A binder for the alpha subunit of protocatechuate 3,4-dioxygenase from Streptosporangium faces a mixed chemical problem. The site spreads aromatic and aliphatic side chains across strands, loops and short helices, with charged groups among them. Covering the oily patches can strip water from those charges, which then need new partners.

Target: MNAVQPTPSQTVGPFFGYALPYDQGPDLVAEGHPGAITVAGRVLDGAGEPVPDAMLELWLGETGTRRALDRTGEGVSGFGRCPTGADGSYRFRTARPAGPYLAMLVFARGLLRSVATRVYLQDGPDPLLDTLDPARRATLVAEPVGEGTYRFDVRLQGEGETVFLEF

Starting binder, 87 residues: GIRKVKLSPEEKREMRRILFRSLLSIKEFFKEIVERRKARIKDEKELEDFEKRVEKIKKVLEIIKSLNDEEDFEILNFLKSNIISLL

Predicted structure:
């Protein structure tokens, strides 16, 4: 009779977290692109713990594609994809949007579907923000943390839960 | 659970656009996605099962050919979730 061995301790993340990302997906512009910004943060669960098997997608708008950027070394991709790291961290390099925010989708273990939110680069008058009380609107406003660098944490549940959009 | 805010018609159109683009990126990079997933499969039976799921994913991606970014957000989100569940 074959002896049953305990399965070795391994982290088994969602397969989408390593299969769906593509090379340079977090980079919507080339390094050194004039005016490029960084949007970075962590995905956190309801206990405030990092979510290491999430995937974020960022939408800048109707511009070029990653393939065009790969081919030429120039231009702006309108779409990017970034998995979270072991500490729940993510990072995008992008151009500034034409409007006040970047659209973001988040998918993580435990969600049945992508959830949608917005990354506002500064607080201000806005049709969506103006419908929210201060604590709720604050979850949509990225924190400037350096020249051209913004922090935007995504809290999936609990205290400070990020505002998500309903369809 | 996740609390959500209701969207205006314009906001719904925007979210349909981003979700449609997300689906197009999966279609665009499908070969690479399959190769990355296969690289983590060591068991032959698991590989055979995955190859069957790849054929199902191809069928879902074919539906995307008939869609546009004006399709209902729920339909697009369902298709994306279906693809993800099959990976």
């Amino acid at each position: 009779m074959n002896a049953v061995q305990p399965t070795p301790s391994q982290t088994v993340g969602p397969f989408f977290g390593y299969a769906l990302p593509y090379d340079q997906g977090p980079d919507l512009v080339a390094e050194g692109h004039p005016g490029a910004i960084t949007v970075a943060g962590r995905v956190l669960d309801g206990a405030g713990e990092p979510v290491p098997d999430a995937m974020l997608e960022l939408w800048l708008g109707e511009t070029g594609t990653r393939r065009a950027l790969d081919r030429t070394g120039e231009g702006v991709s309108g779409f990017g994809r970034c998995p979270t790291g072991a500490d729940g961290s993510y990072r995008f390099r992008t151009a500034r949007p034409a409007g006040p925010y970047l659209a973001m989708l988040v998918f993580a273990r435990g969600l049945l579907r992508s959830v949608a939110t917005r990354v506002y680069l500064q607080d201000g008058p806005d049709p969506l923000l103006d419908t929210l009380d201060p604590a709720r609107r604050a979850t949509l406003v990225a924190e400037p943390v350096g020249e051209g660098t913004y922090r935007f944490d995504v809290r999936l549940q609990g205290e400070g839960e990020t505002v998500f959009l309903e369809f | 659970g996740i609390r959500k805010v209701k969207l205006s018609p314009e906001e719904k159109r925007e979210m349909r656009r981003i979700l449609f683009r997300s689906l197009l990126s999966i279609k665009e990079f499908f070969k690479e996605i399959v190769e990355r997933r296969k690289a983590r499969i060591k068991d032959e039976k698991e590989l055979e099962d995955f190859e069957k799921r790849v054929e199902k994913i191809k069928k879902v991606l074919e539906i995307i050919k008939s869609l546009n970014d004006e399709e209902d957000f729920e339909i697009l989100n369902f298709l994306k979730s279906n693809i993800i569940s099959l990976l």

Every structure and outcome here is a computational prediction, and none is a laboratory measurement. Each variant is built on the working design, the best so far, and compared with it. Edited residues belong to the binder, and the residues they touch belong to the target.

## Variant 1: along the first helix

Q: M15 rests on L165 and F167, S25 touches F79 and hydrogen-bonds to R81, and F29 lies against Y22 and R67. What do M15L, S25N and F29R do?

A: Computed binding goes up, and this becomes the working design. L15 adds A116, N25 adds Y22 while keeping the R81 bond, and R29 retains only Y22. Fuller packing may explain the gain, though no edit is tested alone.

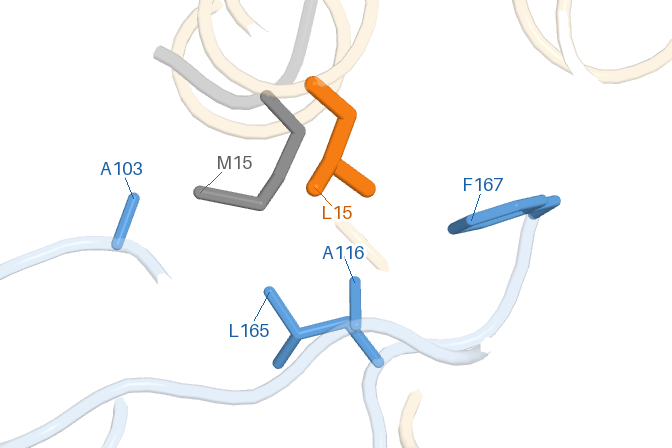
M15L beside target A116, L165 and F167, with the old side chain gray, the new one orange and the target blue. Here and below, any dashes link polar atoms that lie close in one sampled model; only those that persist from model to model count as bonds in the text.

## Variant 2: two nonpolar substitutions

Q: N25 contacts Y22, F79 and R81, while R40 leans on Y18. How do N25W and R40V fare?

A: The calculation strongly disfavors them. V40 adds F15, and W25 keeps its neighbors but loses the R81 hydrogen bond. Nearby binder residues lose contacts too, suggesting that tryptophan crowds this spot.

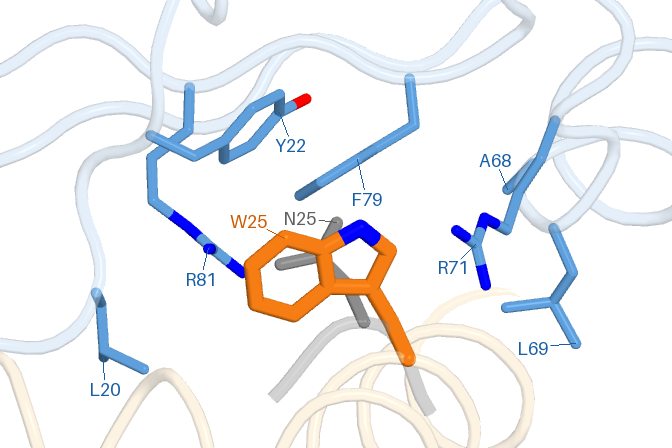
N25W with target Y22, F79 and R81.

## Variant 3: serine and proline

Q: K4 lies along F164, L165 and E166, and I26 touches L20. What follows from K4S and I26P?

A: The predicted loss is large, and the model cannot place the binder reliably. Proline lacks the backbone NH a helix needs, making it the likelier cause, although K4S may contribute.

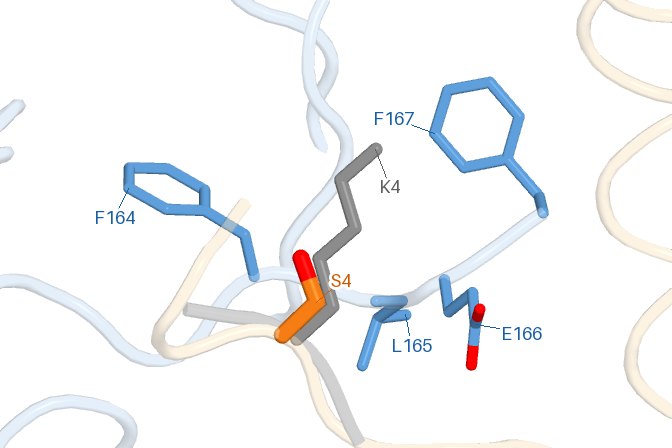
K4S alongside target F164 through F167.

## Variant 4: the N-terminal loop

Q: G1 grazes L156 and E161, I2 touches V115 and F164, and L7 meets L165 and E166. What about G1P, I2Y and L7K?

A: Computed binding hardly moves, so the working design stays. Y2 shifts to R136, while P1 and K7 find no lasting partner. These loop side chains appear replaceable.

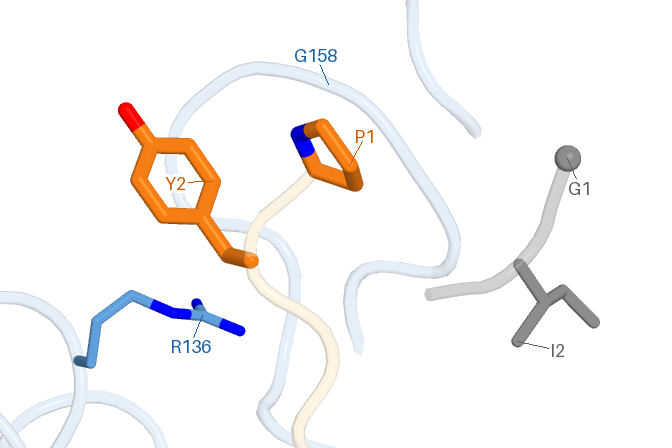
I2Y and G1P near target R136 and G158, with the old binder overlaid on the new pose.

## Variant 5: two amides and an indole

Q: S22 hydrogen-bonds to E57 and touches F79, F73 meets F167, and F78 covers R113. How do S22N, F73W and F78Q compare?

A: They underperform badly in silico. N22 keeps its partners and adds L105, W73 stays on F167, and Q78 lets go of R113. Crowding at position 22 is possible, but the contacts leave so large a drop unexplained.

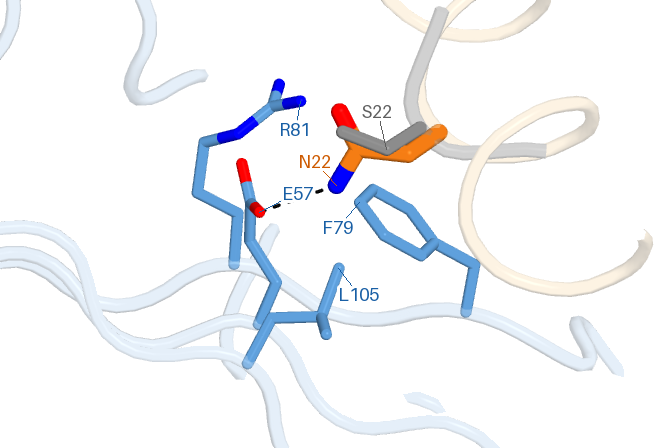
S22N among target E57, F79, R81 and L105.

## Variant 6: three smaller side chains

Q: R29 touches Y22, R40 touches Y18, and I84 sits among F16, L20 and F107. What comes of R29H, R40L and I84V?

A: The result is a predicted loss. H29 holds Y22, L40 adds F15, and V84 no longer reaches L20. Binder R37 also leaves Y18, so removing arginines may unsettle this end of the helix.

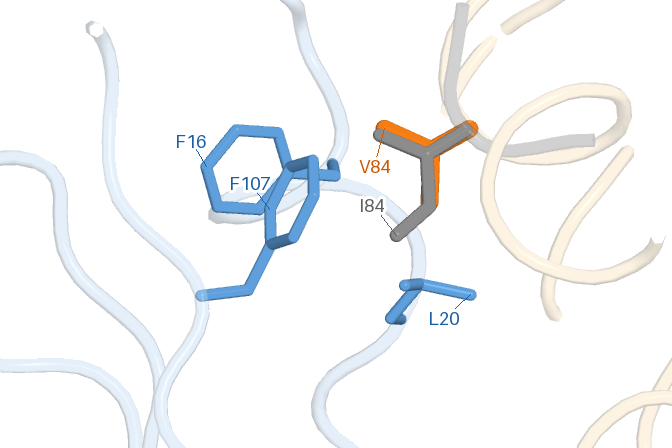
I84V facing target F16, L20 and F107.

## Variant 7: charges and a methyl group

Q: R3 sits near the like-charged R136, E11 forms a salt bridge with R118, and I84 meets F16, L20 and F107. What happens with R3V, E11D and I84V?

A: The prediction is essentially unchanged, and nothing carries forward. V3 removes a repulsion, D11 keeps the salt bridge, and V84 again misses L20. Unless the edits offset each other, this points to the arginine replacements as the problem in variant 6.

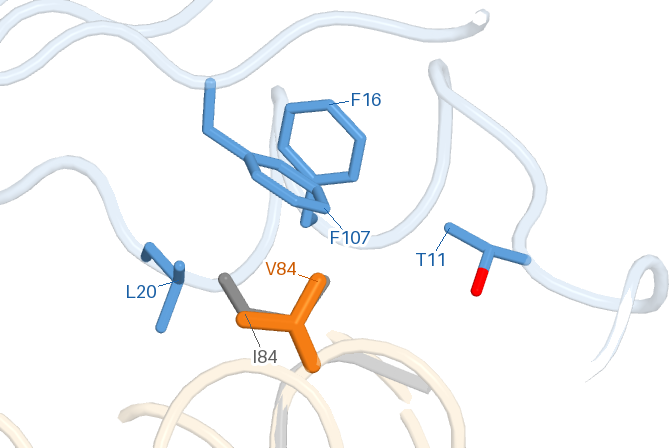
I84V with target T11, F16, L20 and F107.

## Variant 8: moving a positive charge

Q: G1 brushes L156 and E161, R3 neighbors R136, and S22 contacts E57 and F79. What do G1N, R3D and S22R bring?

A: Computed binding falls sharply. N1 and D3 make little contact, while R22 pairs with E57 but approaches the positive R81. The binder shifts, and its E14 loses Y101 and R118. Together with S22N, this suggests position 22 has little spare room.

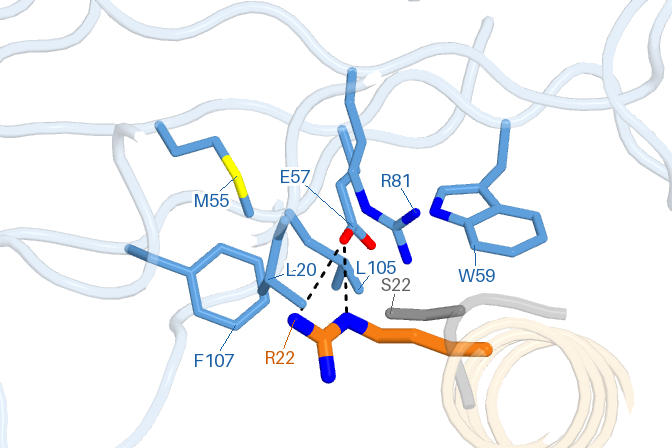
S22R amid target E57, W59, R81 and F107.

## Variant 9: trading charged and nonpolar residues

Q: R3 is close to R136, L19 rests on L105 and F167, and E28 skims R71. How does the model treat R3Y, L19R and E28L?

A: It predicts a large loss. Y3 gains packing and backbone hydrogen bonds, and L28 makes only glancing contact. R19 remains against L105 and F167, where burying a charge is probably costly.

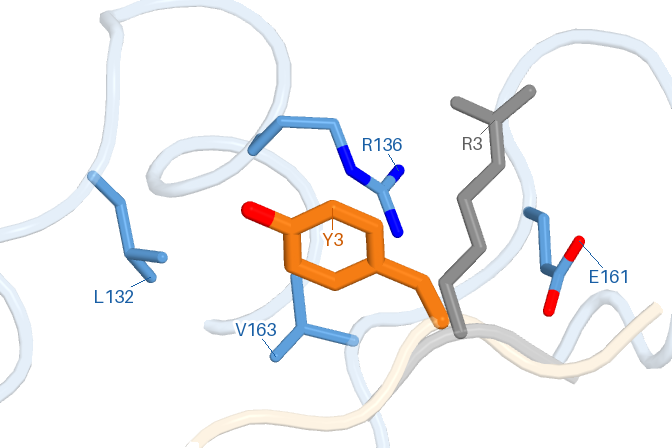
R3Y near target R136, E161 and V163.

## Variant 10: scattered positions

Q: R21 touches F79, E74 pairs with R113 and touches F167, and L87 meets L20. What is the effect of R21V, E74Q and L87A?

A: This variant is disfavored by the calculation. V21 adds W59 and R66, A87 trades L20 for F15, and neutral Q74 loses the salt bridge. That missing charge pair may outweigh the new packing.

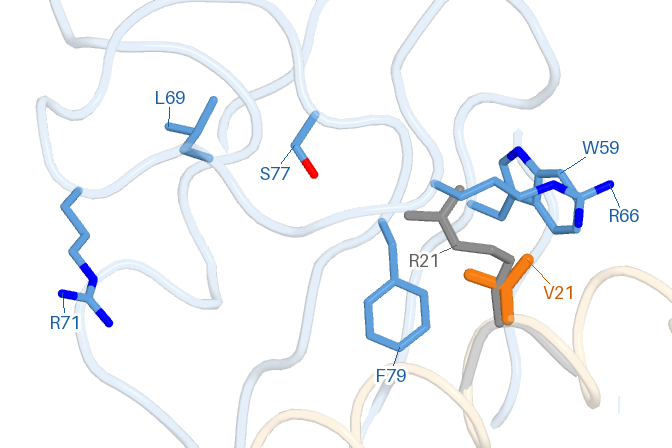
R21V with target W59, R66 and F79.

## Variant 11: one ring in, one ring out

Q: I18 sits on W59, A103, M104 and L105, while F78 covers R113. Where do I18F and F78N lead?

A: They give a predicted gain and join the working design. F18 keeps the old contacts and reaches E57, L58 and F79, apparently filling the hollow over the strands. N78 hydrogen-bonds to R113, a link not seen with glutamine. Either edit, or both, could be responsible.

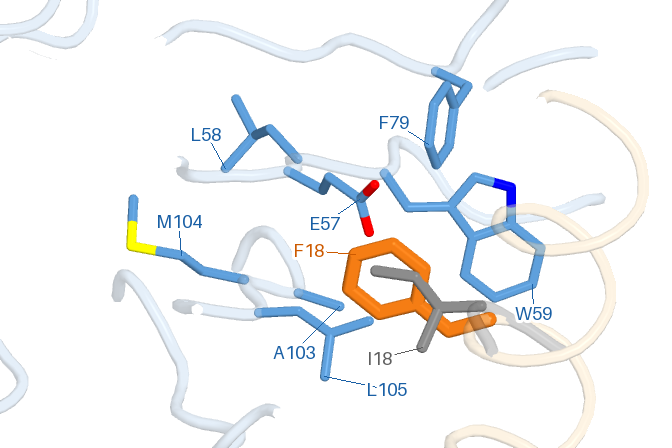
I18F surrounded by target W59, F79, A103 and L105.

## Variant 12: two arginines and a serine

Q: R17 touches W59, R36 touches A19 and hydrogen-bonds to the P21 backbone, and S85 has no regular partner. What do R17P, R36Q and S85N change?

A: Computed binding goes down. P17 adds E62, Q36 loses the backbone bond, and N85 grazes L112. Binder N25 also loses its F79 contact and Y22 bond, perhaps because proline distorts the helix.

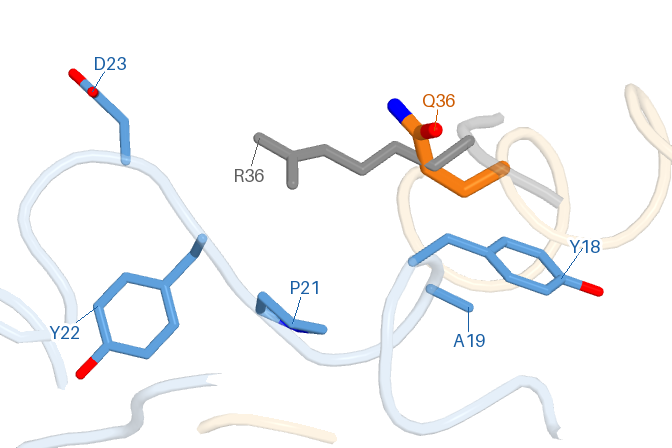
R36Q beside target A19, P21 and Y22.

## Variant 13: the third helix

Q: N77 touches R113 and F167, K80 pairs with E57, and both hydrogen-bond to S114. How do N77V and K80L perform?

A: They come out about level in silico and are not kept. The polar links vanish, but V77 retains the packing and L80 finds F107. Nonpolar contact seems to compensate.

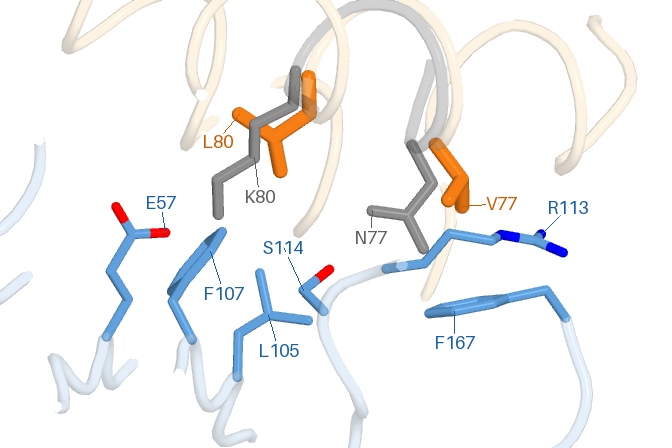
N77V and K80L with target E57, F107, R113, S114 and F167.

## Variant 14: lysine, glutamine and arginine

Q: The R3 backbone hydrogen-bonds to E161, N25 bonds to Y22 and R81, and I26 touches L20. What results from R3K, N25Q and I26R?

A: The predicted loss is steep. K3 keeps its bond, but Q25 loses the one to Y22. R26 pairs with E57, which binder K80 gives up. As with S22R, an arginine lands near target R81, so repulsion and crowding are plausible causes.

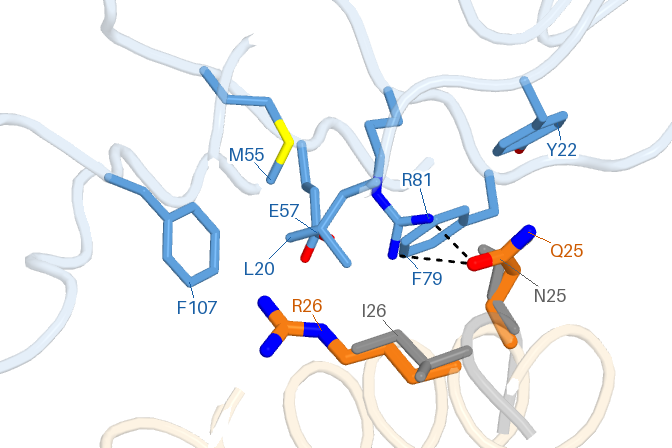
N25Q and I26R among target L20, Y22, E57 and R81.

## Variant 15: two tyrosines and a valine

Q: R17 touches W59, F18 lies among W59, F79, L105 and their neighbors, and I33 meets A19 and L20. What about R17Y, F18Y and I33V?

A: The variant underperforms in silico. V33 keeps its partners and Y17 turns toward R66 and L69. Y18 on the binder loses much of the packing, including F79 and L105, suggesting that the hollow has no place for a hydroxyl.

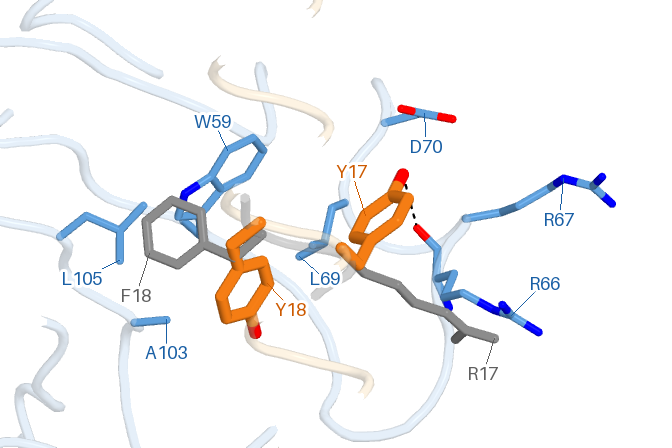
F18Y and R17Y with target W59, R66, L69 and A103.

## What this target wants

The best design is variant 11, which carries M15L, I18F, S25N, F29R and F78N. It outperforms the start in silico, with a confidently modelled interface.

Final binder: GIRKVKLSPEEKRELRRFLFRSLLNIKERFKEIVERRKARIKDEKELEDFEKRVEKIKKVLEIIKSLNDEEDFEILNNLKSNIISLL

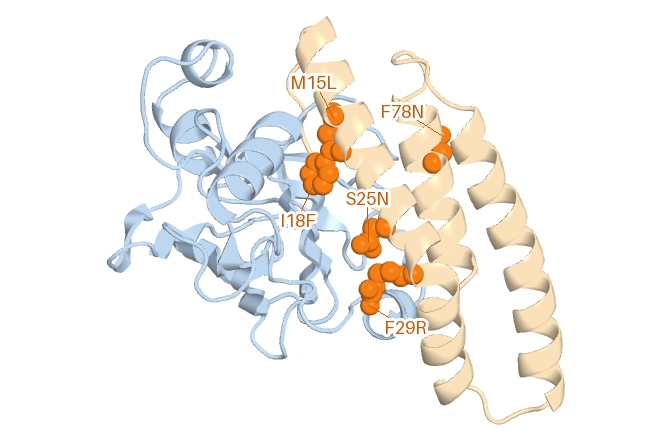
The final complex, with the target pale blue, the binder pale orange and the changed side chains as orange spheres.

Because edits come in groups, advice on single positions is inference. The predictions favor a nonpolar center on the binder's first helix: phenylalanine at 18 over target W59 and L105, leucines at 15 and 19, and isoleucine at 26. Beside it they favor compact polar residues, with binder S22 bonding to target E57 and binder N25 to target Y22 and R81.

Farther out, they favor binder E74 and N78 facing target R113, and keeping the arginines at 29, 36 and 40. The binder's N-terminal loop, whose V5 pairs with the target backbone, tolerates several side-chain changes, as do positions 77, 80 and 84.

The calculations argue against prolines within the first helix, larger residues at 22 or 25, a hydroxyl at 18, and arginine at 19, 22 or 26, even where it forms a new salt bridge.